Researcher: The target is a Paracoccaceae protein containing a transcriptional coactivator p15 (PC4) C-terminal domain.

Target sequence: MIELGTIRKNAREEIRFTVETFKGVELVNARVWYLHASGEYRPGRQGIAFRLELLGEVLEALGKARKAVLQ

Starting minibinder: QSAAVVAALIAISLLYRLTGGRIFRNMPESRLRRLAREVGLSVDVVERFIRRLQEAAEEAEEEPEEDEGPGGFQTRVVEEFLREESQ

Modeller: Every structure and outcome here comes from computational prediction, with nothing measured in a lab.

Researcher: The first trial is L15V, in the binder's first helix, where leucine rests against target L62 and A65. What happens?

Modeller: It is a predicted loss, and the binder can't be placed reliably. Valine probably falls short of that hydrophobic patch, and it suits a helix less well.

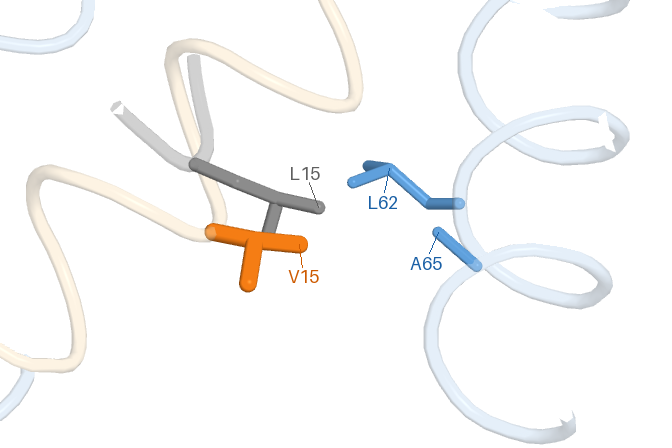
L15V beside target L62 and A65, with the old side chain gray, the new one orange and target residues blue. In every panel, a dashed line is a polar contact in that particular model; a bond that most other predictions lack is treated as absent in the text.

Researcher: What about L14Y+D67E? Binder L14 lies against target I48 and L62, while loop residue D67 grazes target R31.

Modeller: The pair is expected to hurt. No dependable complex emerges. Tyrosine may be too large and polar for leucine's spot, but the edits aren't separated.

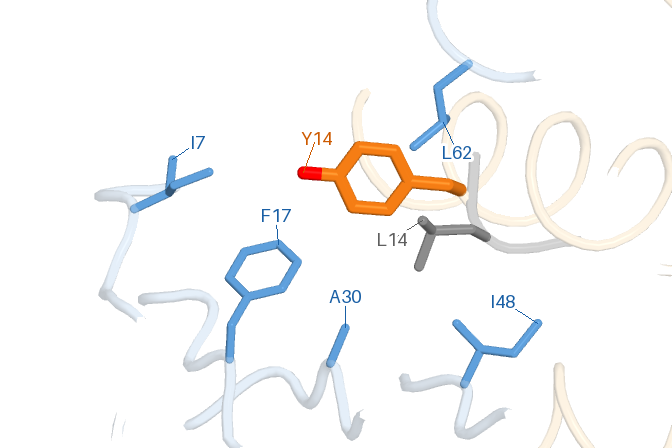
L14Y among target I7, F17, A30, I48 and L62.

Researcher: And D67E+P70I? Besides D67's light contact, this loop meets target F22 and L27 through P70.

Modeller: That is computed to be unfavorable, with the binding arrangement uncertain. Losing proline's rigid ring could loosen the loop, though D67E may contribute.

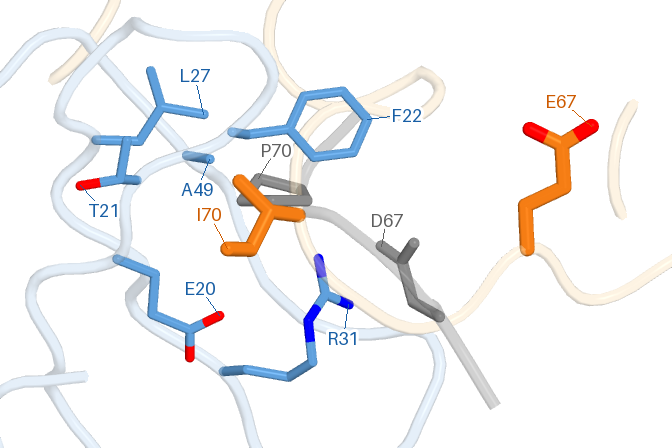
P70I and D67E with target E20, F22, L27, R31 and A49.

Researcher: R31D+P70A changes that proline along with the binder's own R31, which touches target V69 from the second helix.

Modeller: A predicted loss follows, without trustworthy contacts. Both side chains shrink and one reverses charge, so either edit could be responsible.

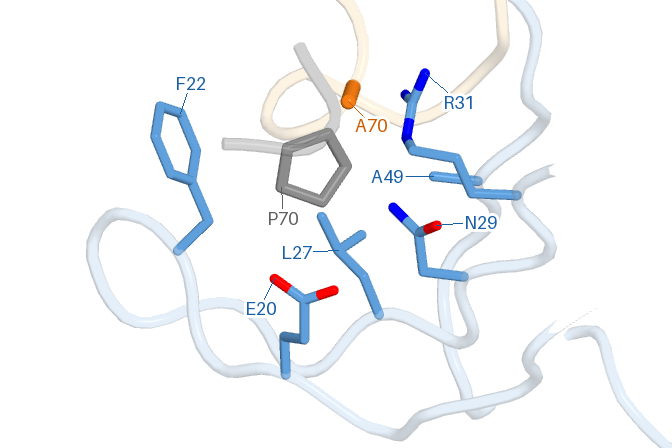
P70A near target F22, L27, N29 and A49.

Researcher: How does A11G fare? This first-helix alanine sits against target A61 and L62.

Modeller: It is predicted to be harmful, and the binder's placement becomes unclear. Glycine removes the contacting methyl group and probably destabilizes the helix.

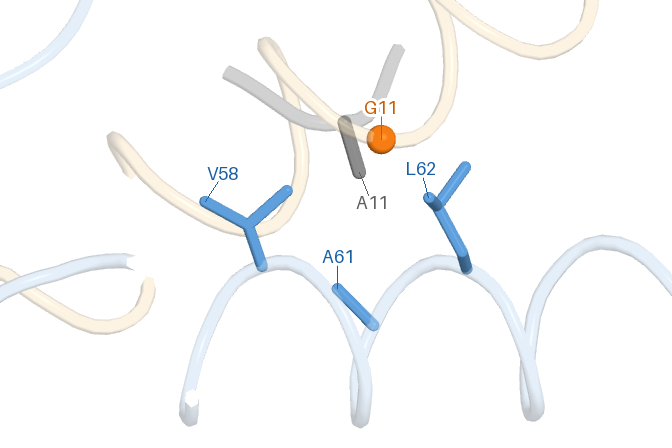
A11G facing target V58, A61 and L62.

Researcher: E61D alters a third-helix residue with no consistent target contact.

Modeller: It is predicted to be harmless but no improvement, so the starting design is still the parent sequence. D61 lies near the similarly charged target E13. Binder M27 and A60 pick up target V69 and Q46, respectively, while binder L18 leaves target I15. These shifts may offset one another.

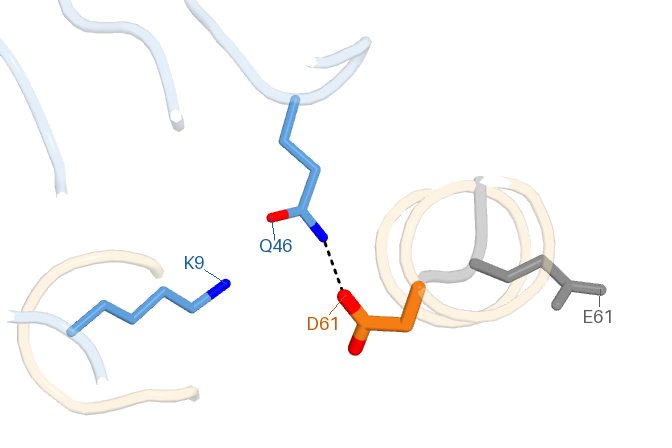
E61D with target K9 and Q46, the old binder superimposed on the new pose.

Researcher: What about Q74E, in the fourth helix? The glutamine has no regular partner on the target either.

Modeller: That brings a large predicted gain and becomes the parent sequence. E74 nestles against target G47 and I48 and hydrogen-bonds to G47, including backbone to backbone, although binder L18 loses target I15. Glutamine has the same backbone, so the negative charge may help indirectly, perhaps by positioning this segment near target R45 and R31.

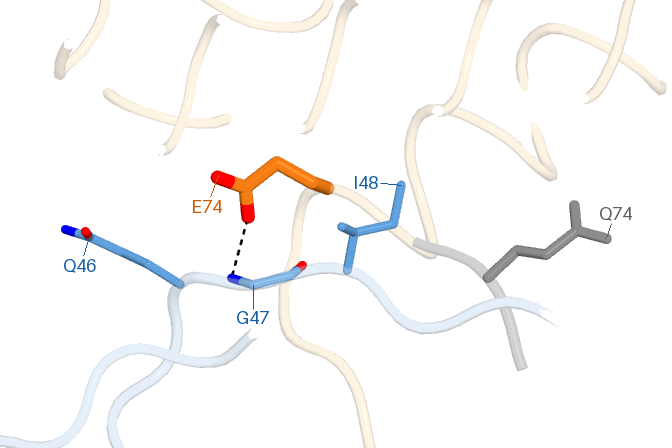
Q74E with target Q46, G47 and I48, the old binder superimposed on the new pose.

Researcher: On that background comes P70I alone. The proline now touches target F22, L27 and A49.

Modeller: It is computed to be strongly unfavorable. Isoleucine reaches target E20, F22, L27 and N29, but binder G69 loses its backbone hydrogen bond to target R31. Proline probably shapes the loop in a way that a larger hydrophobic side chain can't.

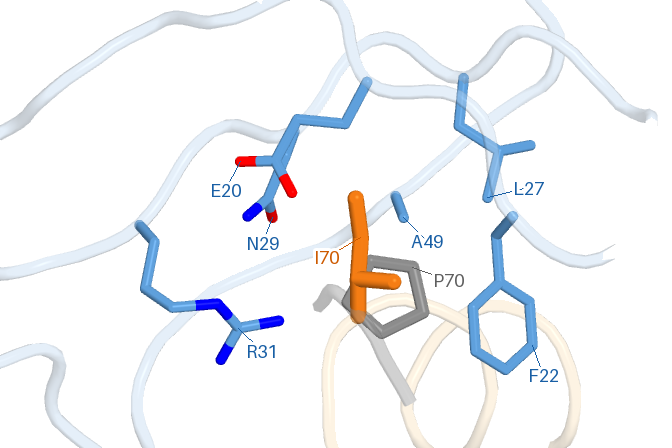
P70I among target E20, F22, L27, N29, R31 and A49.

Researcher: E68P puts a proline in the same loop, replacing a glutamate with no lasting target contact.

Modeller: The prediction is essentially unchanged, and the edit isn't kept. P68 brushes target R31, and binder E65 gains a salt bridge with target R45. The position seems peripheral enough to tolerate proline.

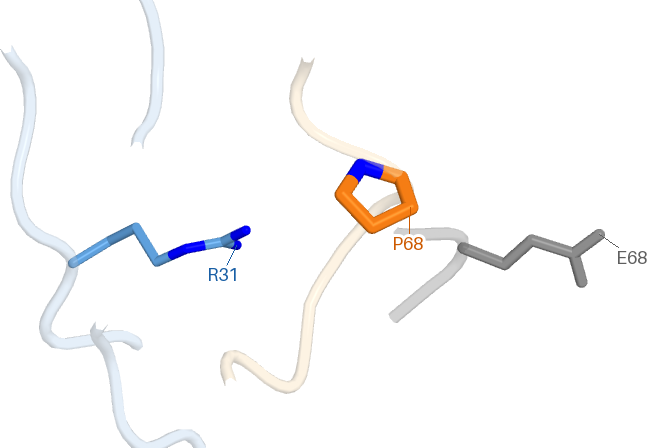
E68P beside target R31.

Researcher: And A7V+P70A? Binder A7 meets target E57 and V58 from the first helix, and P70 meets target F22, L27 and A49.

Modeller: Together they give a large predicted loss, with no reliable placement. Valine may crowd the helix contact and alanine may relax the loop, but their shares are unknown.

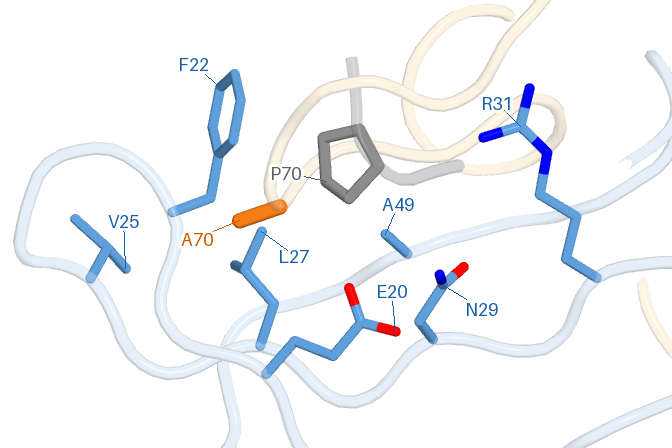
P70A near target F22, L27 and A49, the variant superimposed on the earlier design's pose.

Researcher: E74M replaces the glutamate that hydrogen-bonds to target G47 and lies against I48.

Modeller: That is expected to hurt badly, and the complex becomes uncertain. With both methionine and glutamine well behind glutamate, the carboxylate seems to matter more than side-chain length.

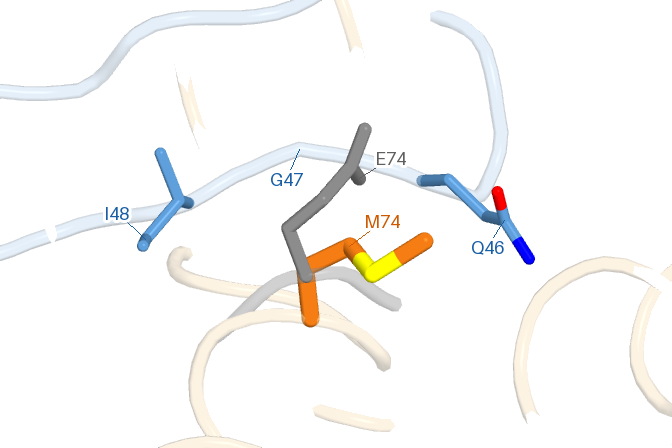
E74M beside target Q46, G47 and I48.

Researcher: What does G20D do? This glycine, in the loop after the first helix, has no stable contact with the target.

Modeller: It is predicted to be helpful and joins Q74E in the parent sequence. D20 forms a salt bridge with target K9, and binder E63 gains a backbone hydrogen bond to target R45. Pairing with the lysine's positive charge is the likely benefit.

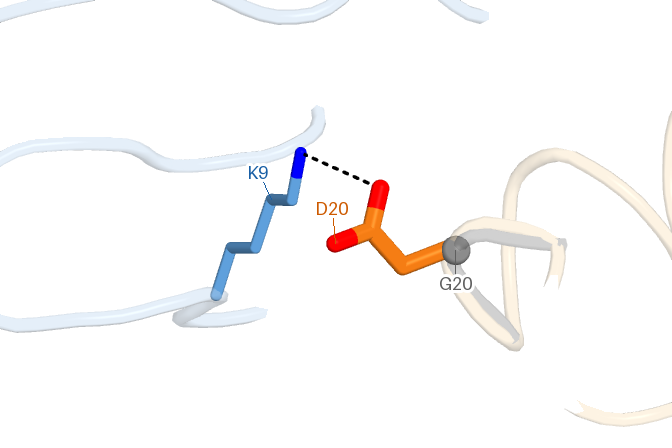
G20D beside target K9.

Researcher: How about P64Y+T75R? Loop residue P64 skims target R45. T75, in the fourth helix, touches target I48 and hydrogen-bonds to the backbones of G47 and A49.

Modeller: The predicted loss is large. Y64 finds no consistent partner, and R75 gives up threonine's bonds, only grazing target L27 and A49. Binder S13 also loses target I48, and binder E63 its bond to target R45. Arginine may be too bulky beside this strand, though P64Y could share the blame.

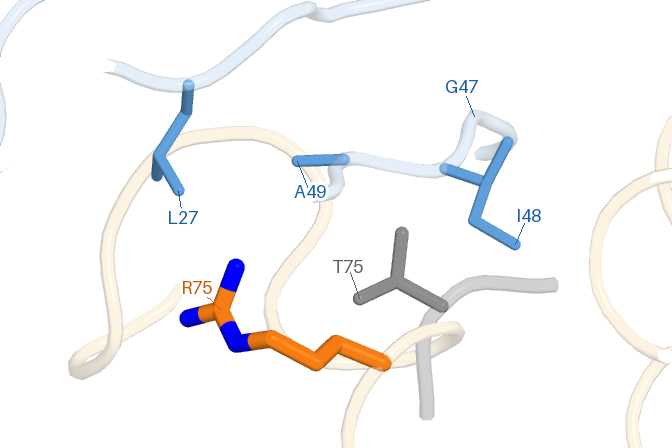
T75R with target L27, G47, I48 and A49.

Researcher: Next is R17Y+E66D. In the first helix, R17 touches and hydrogen-bonds to target Q46, near the similarly charged target K9. Loop residue E66 has no regular contact.

Modeller: This pair is computed to be unfavorable. Y17 spreads across target I15, A30 to V32 and Q46 to I48, bonding to target R31's backbone, while D66 stays unengaged. New hydrogen bonds appear elsewhere, but binder E74 loses its backbone pairing with target G47, and binder T75 leaves target I48. The ring may disturb that segment, although this trial doesn't isolate it.

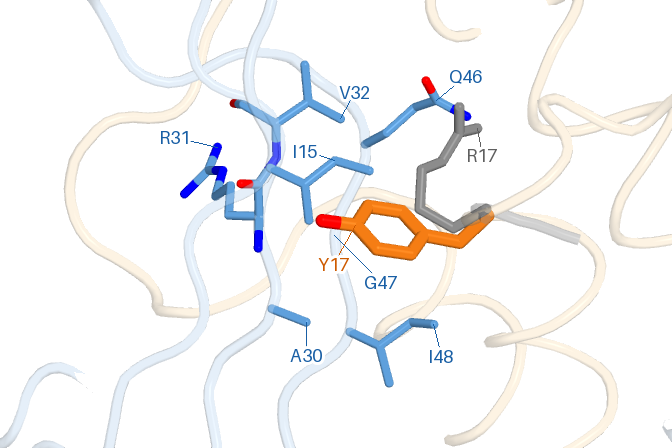
R17Y among target I15, A30 to V32 and Q46 to I48.

Researcher: And L18F? That first-helix leucine only lightly contacts target I7, I15 and F17.

Modeller: It is predicted to be neutral, so leucine stays. Phenylalanine settles against target F17, and binder I10 replaces S13 against target I48. The larger ring seems to fit without adding much.

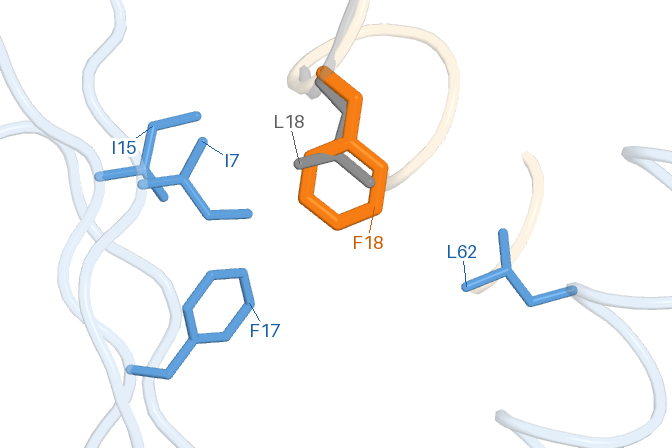
L18F near target I7, I15, F17 and L62.

Researcher: R17Q+L35I changes the arginine by target Q46 and K9, plus a second-helix leucine lying on target A65, A68 and V69.

Modeller: The combination is expected to help, and both edits enter the parent sequence. Q17 contacts target I15, A30, V32 and Q46 and hydrogen-bonds to A30's backbone. I35 keeps target A68 and V69. Binder F73 gains contact with target R45 and binder E74 bonds to target Q46, while binder R31 loses its bond to target V69. Relieving repulsion with target K9 is a plausible reason, but neither edit can take sole credit.

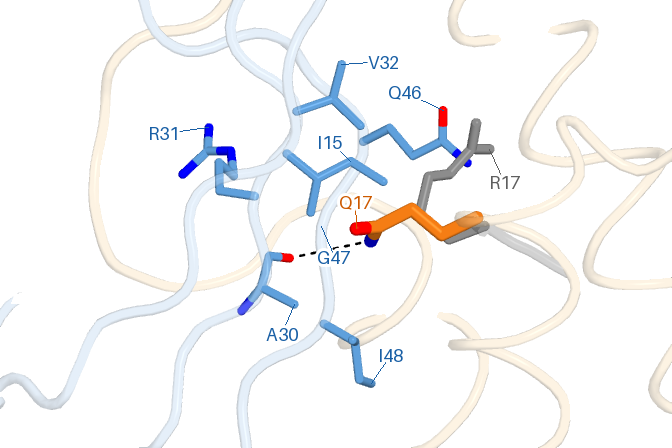
R17Q among target I15, A30 to V32 and Q46 to I48.

Researcher: What about Q17Y alone, replacing the glutamine that bonds to target A30 and touches I15, V32 and Q46?

Modeller: It is predicted to be harmful. Tyrosine again covers more of the target and bonds to target R31's backbone instead. Binder T75 gains a bond to target G47, but binder D20 no longer nestles against target K9. The contacts don't clearly explain the loss, though both tyrosine trials suggest that a bulky ring suits this site poorly.

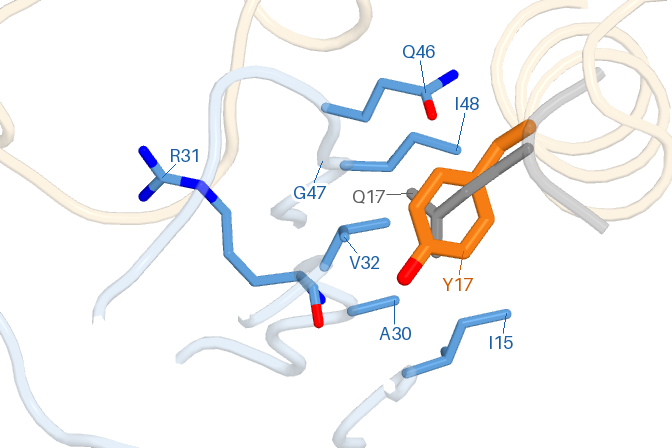
Q17Y among target I15, A30 to V32 and Q46 to I48.

Researcher: Which design comes out best overall?

Modeller: The one carrying R17Q+G20D+L35I+Q74E, a large predicted gain over the start, with a confidently modelled interface.

Final sequence: QSAAVVAALIAISLLYQLTDGRIFRNMPESRLRRIAREVGLSVDVVERFIRRLQEAAEEAEEEPEEDEGPGGFETRVVEEFLREESQ

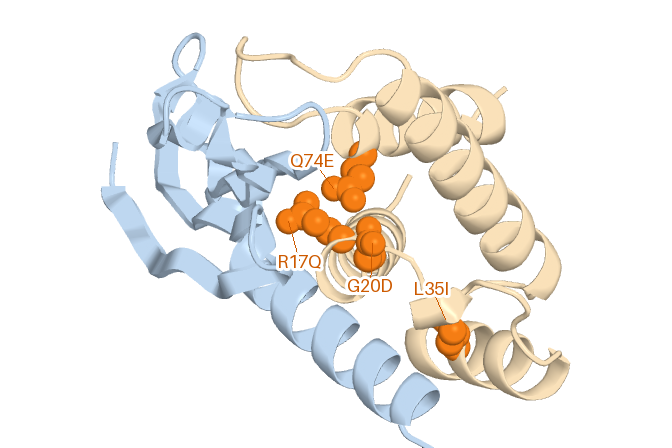
The final complex, with the target pale blue, the binder pale orange and side chains that differ from the start as orange spheres.

Researcher: So what does this target want from a binder?

Modeller: The predictions favor a hydrophobic first-helix face, with binder A7, I10, A11, L14 and L15 covering target I48, F50 and the helix from E57 to A65. Binder I23, R34, I35, E38 and V39 extend that cover around target A65, A68 and V69. They also favor hydrogen bonds, mostly involving backbone, from binder G69 through T75 to target N29, R31 and R45 through A49, supported by proline at 70, glutamate at 74 and probably a compact threonine at 75. Aspartate at binder position 20 complements target K9, and neutral, polar glutamine appears to suit 17.

They disfavor trimming binder A11 or L15, replacing P70, removing the charge at 74 and putting tyrosine at 17. Bulky replacements at 7, 14 and 75 are also suspect, though that evidence comes only from paired edits.